The target was GTP pyrophosphokinase from Bacillota.

Target sequence: MLESARLLSKKAHSNQVDKAGVDYFSGHIKTVVSGVTSIKEKIVAYLHDTVEDTDITIEKIYEEFGEEIGDAVKAITKSGGLDYTEYIEAIKANELARAVKIADLKHNMDLSRLKVVGEKDVKRVEKYRKVLGVLEGE

Starting minibinder sequence: QPMTKKELKKAFRKLLRQFNAFLAEQAANPNAASSAATQAKYDEFIRRYFRILSLLRQSGSSSSEEEEEEEEEEDD

Backbone model:
């Protein structure tokens, strides 16, 4: 199941770059995978942007990986989302999604990845630090 | 030391220029970029940013809209 998630993620992100201009799979995805510990967490980490960023559907995730993995990927996927608070609460309620989102936030908070840092980037990192505190502190 | 809102915004813009210069220097010297001294300086920049943003919220506590409309999908 872990190898299937890795291969699906690599294929799904194959022409994508992250905000640093690095290959999305070897950059962002692998960094998030390295930030979590359990096999199930690593599976979710590989898949966490597949529904949000690619043509992969949540139904495909449920079919290939089952309900536990599917629920975590569903929780971490923003869906039309203007209500960020409800999104974070759904993540906090799912232990796999929570662990993966923490690693995701830590990577996104690293301003040294950006070519040029502006005021919006600093404000976004401040917001993410608060969200990280919610997810880590309960 | 109480700073005005105008002084805080000026300090923030100056900090942005200094931080971008620091990041450009690290990109030019990748071996030095991983040093403990470099990490400490990065962390100091982050602490100073958060302090200024906190003070701006205190000095600008009028009932204006929050600037959260720019929720661009810039996340990785």
């Amino acid at each position: 199941m872990l190898e299937s998630a890795r291969l699906l993620s690599k294929k799904a992100h194959s022409n994508q770059v992250d905000k640093a201009g690095v290959d999305y799979f070897s950059g962002h995805i692998k960094t998030v995978v390295s930030g979590v510990t359990s096999i199930k967490e690593k599976i979710v980490a590989y898949l966490h942007d597949t529904v949000e960023d690619t043509d992969i559907t949540i139904e495909k995730i449920y079919e290939e990986f089952g309900e536990e993995i599917g629920d975590a990927v569903k929780a971490i996927t923003k869906s039309g989302g203007l209500d960020y608070t409800e999104y974070i609460e759904a993540i906090k309620a799912n232990e796999l999604a929570r662990a993966v989102k923490i690693a995701d936030l830590k990577h996104n908070m690293d301003l040294s990845r950006l070519k040029v840092v502006g005021e919006k980037d600093v404000k976004r990192v401040e917001k993410y630090r608060k969200v990280l505190g919610v997810l880590e502190g309960e | 030391q109480p700073m005005t809102k105008k002084e805080l915004k000026k300090a923030f813009r100056k900090l942005l220029r200094q931080f971008n210069a620091f990041l450009a220097e690290q990109a030019a010297n990748p071996n030095a970029a991983s040093s403990a001294a470099t990490q400490a300086k990065y962390d100091e920049f982050i602490r100073r940013y958060f302090r200024i943003l906190s003070l701006l919220r205190q000095s600008g506590s009028s009932s204006s809209e929050e600037e959260e409309e720019e929720e661009e999908e810039e996340d990785d």

Every structure and binding outcome described here was computed, not measured.

The first variant, S54T/D75F, changed the binder's S54, which had no stable target contact, and D75, which touched target N108 and hydrogen-bonded to Y128. Predicted binding was essentially unchanged, leaving the starting design as the current lead. T54 stayed free, while F75 lay against target K19, N108, R113 and L114. Binder D76 lost its hold on target K19, perhaps offsetting the ring's new contacts.

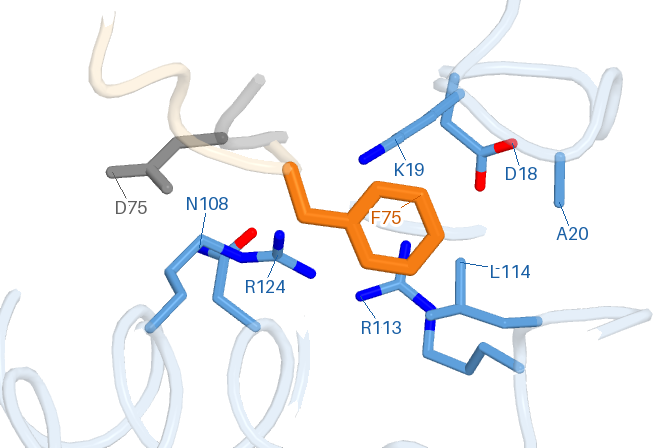
D75F near target K19, N108, R113 and L114, with the old side chain gray, the new one orange and target residues blue. The close-ups each come from a single predicted structure, whose polar contacts are dashed; only those that persist from model to model count as bonds in the text.

In Q39K/D76Q, binder Q39 had no steady partner, whereas D76 had a salt bridge to target R113 and hydrogen bonds to K19, H28 and N108. The variant ranked about the same and was not kept. K39 found no partner, Q76 only grazed target D18 and N108, and binder D75 lost its hydrogen bond. This polar network probably contributed less than its appearance suggested.

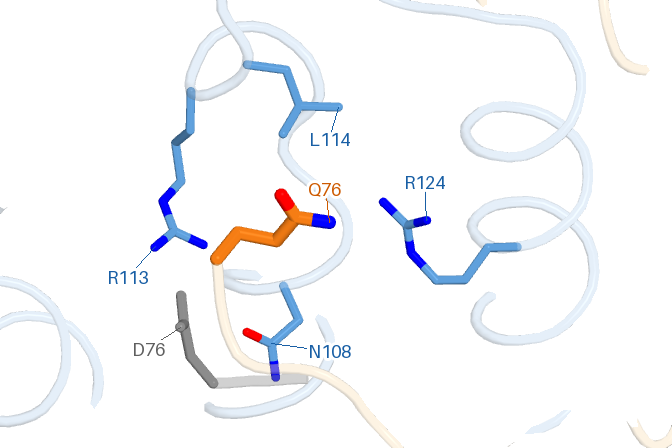
D76Q near target N108, R113, L114 and R124, with the old binder overlaid on the new pose.

F50I/D75Y revisited binder D75 and replaced F50, which rested on target V125, E126 and R129. The pair was predicted to weaken binding greatly. I50 kept only R129, and Y75 merely brushed target K19 and N108. The shorter, branched isoleucine may have covered the target helix poorly, though neither mutation was tested alone.

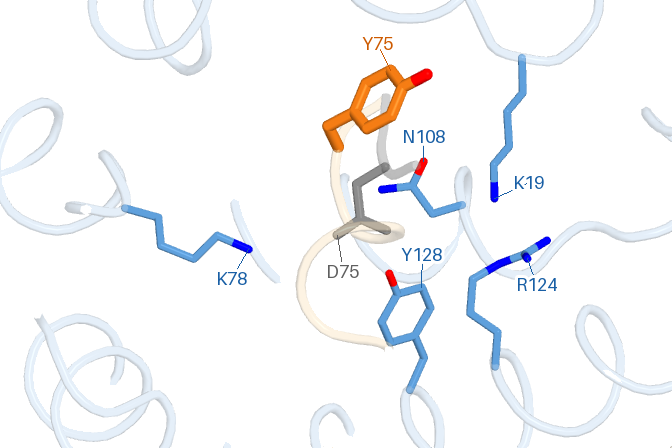
D75Y with target K19, K78, N108, R124 and Y128.

L16R/L53M altered two binder leucines: L16 in helix 1, against target V117, G118 and E119, and L53 in helix 2, against target K123 and E126. It ranked far worse. The binder could not be placed reliably, so there were no new contacts to inspect. One possible cause was the cost of burying arginine's charge beside a valine.

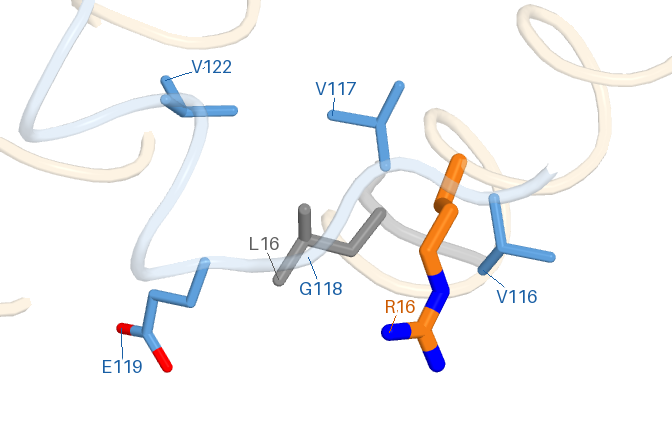
L16R with target V116, V117, G118, E119 and V122.

Next came F12R/E74Q. Binder F12 had lain against target E119 and V122, and the backbone of binder E74 had hydrogen-bonded to target K19. These mutations were predicted to weaken binding. R12 formed a salt bridge with E119 but left V122, Q74 only skimmed target D53, and binder L53 lost its packing. A salt bridge may have been poor compensation for the lost nonpolar contact.

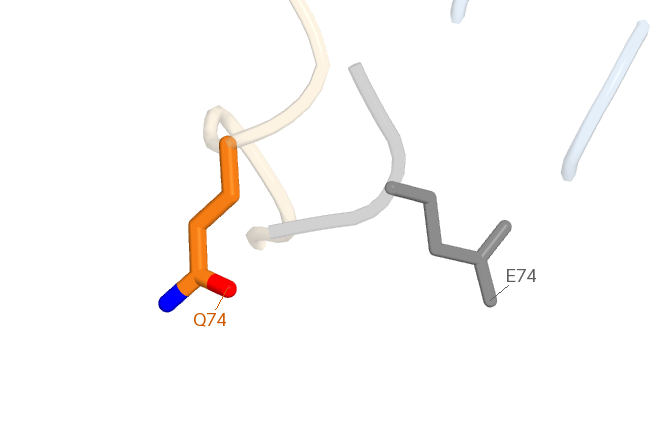
E74Q with the old binder overlaid on the new pose and no target residue near enough to draw.

A27R/E74L combined another replacement of binder E74 with a change at A27, a helix 1 residue with no lasting target contact. This variant ranked better and became the current lead. R27 hydrogen-bonded to the backbone of target L114 and K115, while L74 had no steady partner. Arginine's long reach and hydrogen-bond donors suit exposed loop carbonyls, which offered a plausible explanation, although the mutations were not separated.

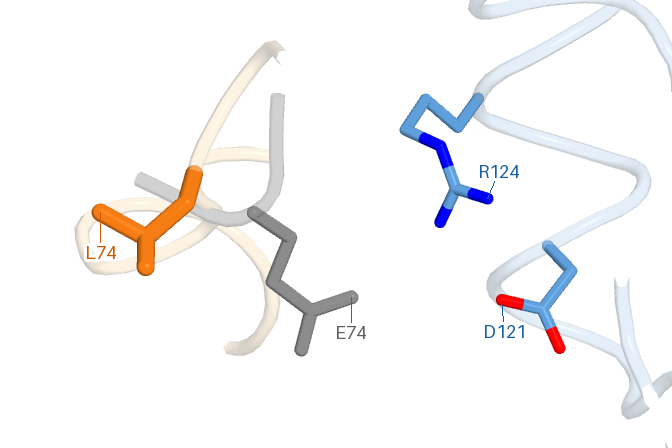
E74L with target D121 and R124.

E71D/E72A changed two glutamates in the binder's acidic helix 3, neither in steady contact with the target. The ranking hardly moved, and the current lead stood. D71 lightly touched target R124, K127 and Y128, and A72 remained free. Binder R27 lost its hydrogen bond to target L114, suggesting that this particular bond was dispensable.

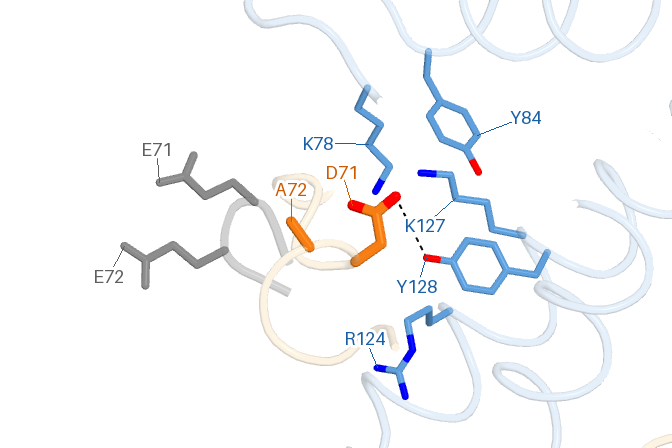
E71D/E72A near target K78, Y84, R124, K127 and Y128, with the old binder overlaid on the new pose.

With L53E/E73S, the binder exchanged the leucine lying on target K123 and E126, along with a glutamate that grazed target K19. Predicted binding weakened sharply. No dependable binding arrangement emerged. A glutamate at position 53 might have been repelled by E126, while also giving up leucine's packing against the carbon stems of those charged side chains.

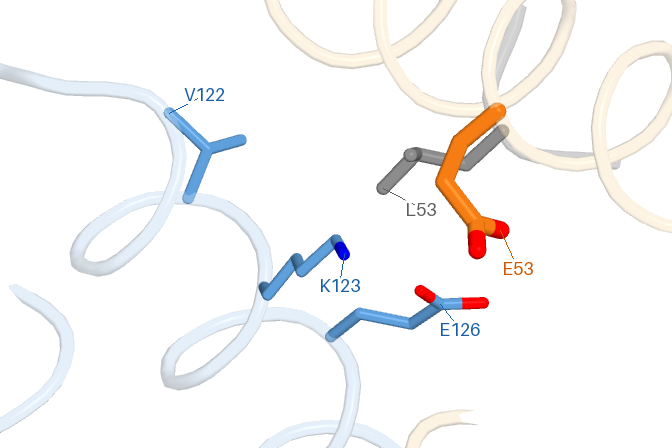
L53E with target V122, K123 and E126.

L16Q/I46E replaced binder L16, beside target V117 to E119, and I46, in faint contact with target L111. The result ranked far below the current lead. Again the binder's placement was uncertain. Both mutations put polar groups near a nonpolar target patch, and they may also have disturbed packing between the binder's own helices.

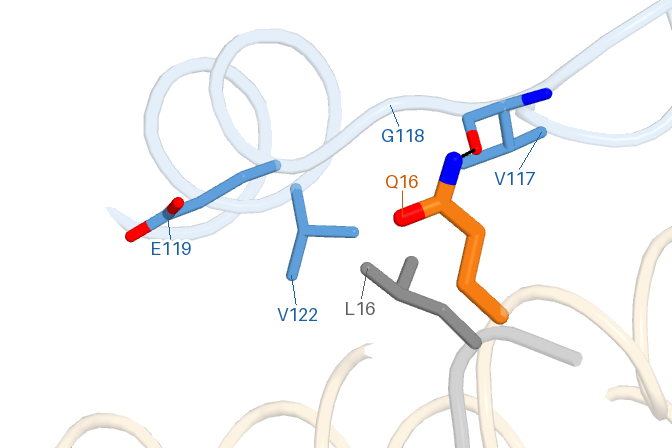
L16Q with target V117, G118, E119 and V122.

Y49M/D75Y changed binder Y49, which leaned on target V122, and D75, which hydrogen-bonded to target Y128. Together they were predicted to strengthen binding, and they joined A27R/E74L in the current lead. M49 retained V122, binder F50 now reached it too, and Y75 settled against target E52, K78, Y84 and Y87. Flexible methionine may have allowed a closer fit around the valine, but either mutation could have contributed. Since D75Y was tolerated here, F50I became the likelier cause of the earlier F50I/D75Y drop.

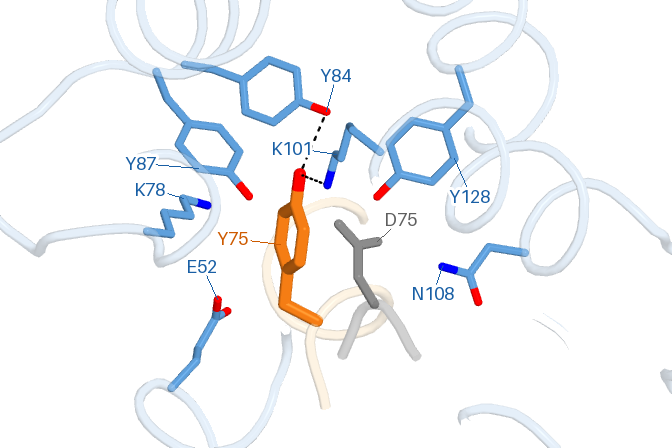
D75Y among target E52, K78, Y84, Y87 and Y128.

E66S/Y75Q replaced that new tyrosine and binder E66, which formed a salt bridge with target K123. There was no appreciable change in rank, so neither mutation was adopted. S66 lost contact, Q75 made a backbone hydrogen bond to target Y128, and binder E73 gained a salt bridge to target K78. The tyrosine's packing was apparently either unimportant or replaceable.

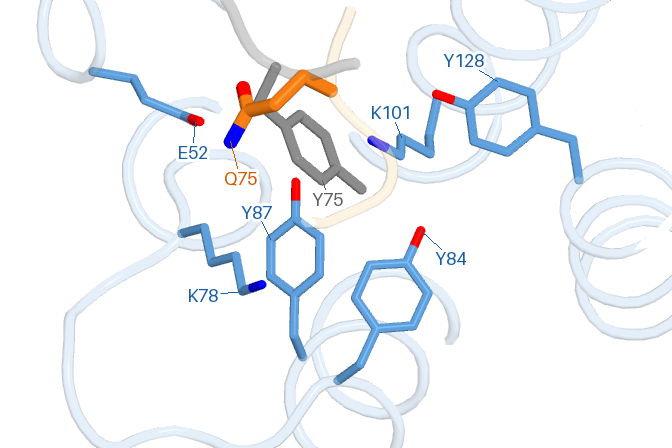
Y75Q among target E52, K78, Y84, Y87 and Y128.

Before E67Y/E70S, binder E67 touched target K127, and E70 lay along target K123 and R124, hydrogen-bonding to the latter's backbone. The variant ranked about level with the current lead, which stayed in place. Y67 made no stable contact and S70 only brushed K127. Once more, contacts from helix 3 seemed to carry little weight.

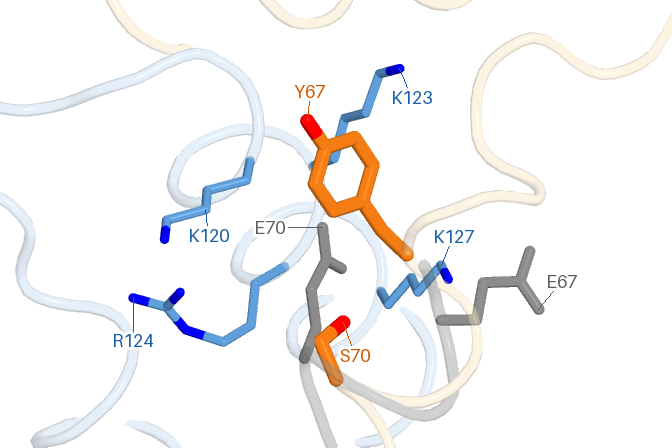
E67Y/E70S with target K120, K123, R124 and K127.

G60A/E73I altered a binder loop glycine with no steady target contact and a glutamate at the fringe of target K19, K120 and R124. Predicted binding stayed much the same, and the pair was left behind. A60 remained unengaged, I73 met target K127, and the binder shifted position. The contacts did not explain why that shift mattered so little.

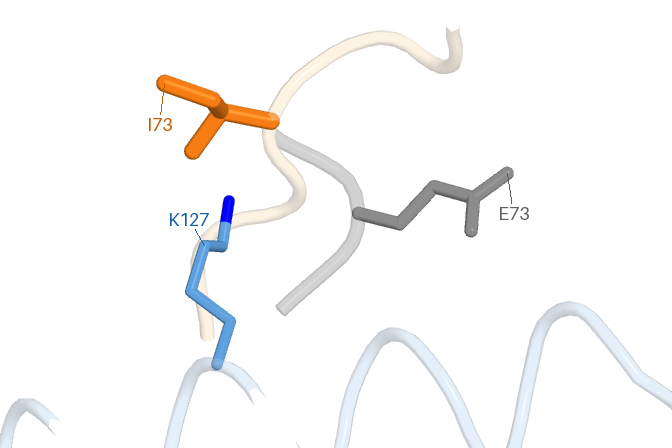
E73I near target K127, with the old binder overlaid on the new pose.

I46D/E66D put aspartates at binder I46, which grazed target L111 and R129, and at E66, the partner of target K123. It ranked worse. D46 still skimmed L111, while D66 lost the salt bridge. That bridge had been lost harmlessly in E66S/Y75Q, so the charge at position 46 was the stronger suspect, perhaps because it unsettled nearby nonpolar packing.

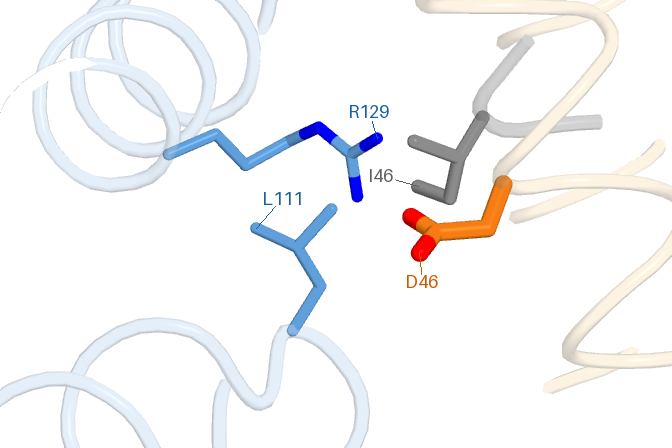
I46D with target L111 and R129.

L53F/E69D enlarged binder L53, by now against target V122, K123 and E126, and shortened the unengaged binder E69. The ranking was similar, and the current lead was retained. F53 preserved the leucine's contacts and added target E119, while D69 just reached target K127. The site appeared to accept a larger hydrophobic group without rewarding it.

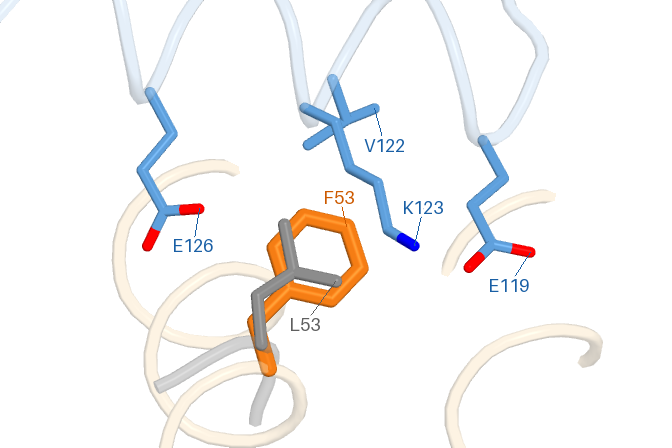
L53F with target E119, V122, K123 and E126.

L53K/S54H changed the same binder leucine and its neighbor S54, which lightly touched target E126. This combination was predicted to weaken binding. K53 formed a salt bridge with target E119 but lost V122 and sat near the positive K123, and H54 made no stable contact. With both acidic and basic target residues around position 53, either charge there probably met some repulsion.

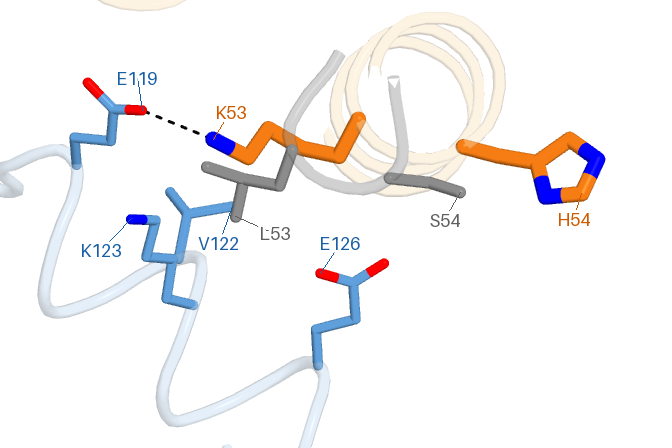
L53K/S54H with target E119, V122, K123 and E126.

F50E/L74Y replaced binder F50, which covered target V122, V125, E126 and R129, and binder L74, which now rested on target Y128. It ranked about the same and was not carried forward. E50 left the valines but stayed against E126 and R129, forming a salt bridge with the arginine. Y74 only grazed target K78 and Y87. The bridge may have made up for lost packing in a way that isoleucine could not.

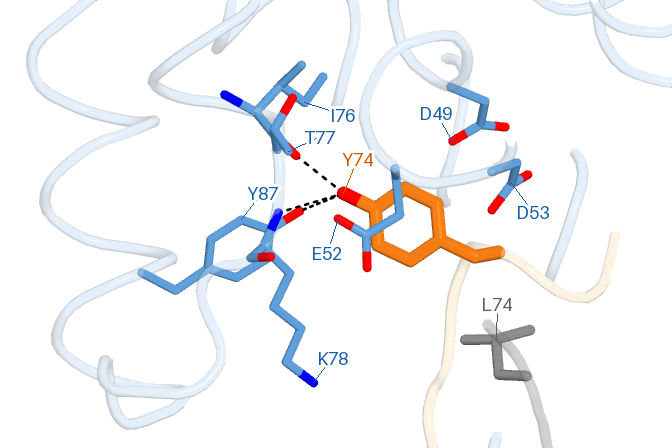
L74Y near target E52, D53, K78 and Y87, with the old binder overlaid on the new pose.

The best design overall carried A27R/Y49M/E74L/D75Y. It ranked far better than the starting design, and its interface was predicted with confidence.

Final sequence: QPMTKKELKKAFRKLLRQFNAFLAEQRANPNAASSAATQAKYDEFIRRMFRILSLLRQSGSSSSEEEEEEEEELYD

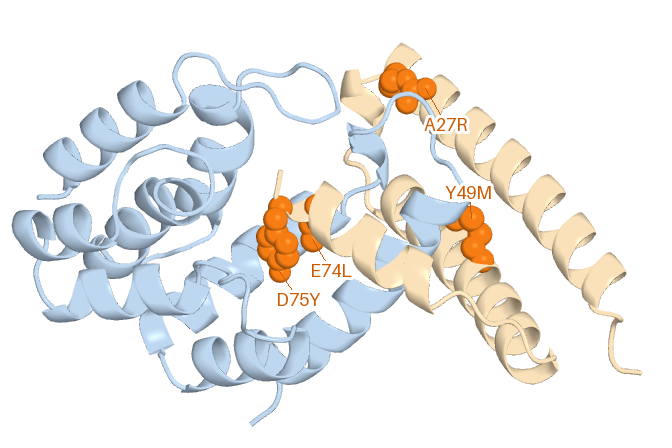
The final complex, with the target pale blue, the binder pale orange and side chains that differ from the start as orange spheres.

The predictions favored a binder whose first two helices laid a largely nonpolar face along the target from L111 to R129. Binder F12, L16, F19, M49 and L53 covered the patch around target L111, V117 and V122. Binder N20, R27 and Y42 added hydrogen bonds to the target backbone at V117, K115 and L111, respectively, although F19, N20 and Y42 were never varied. Arginine at 27 and methionine at 49 each belonged to an improved pair, so their individual benefits remained inferences. Position 53 accepted leucine or phenylalanine, and position 50 accepted either phenylalanine or a glutamate paired with target R129.

The predictions disfavored variants with charged or polar residues at binder position 16, arginine at 12, an acid at 46, either charge at 53, or isoleucine at 50, always with a second mutation present. Helix 3 and the tail tolerated many substitutions, even where they appeared well connected. Preserving the hydrophobic face generally mattered more to predicted binding than adding salt bridges or contacts at its edge.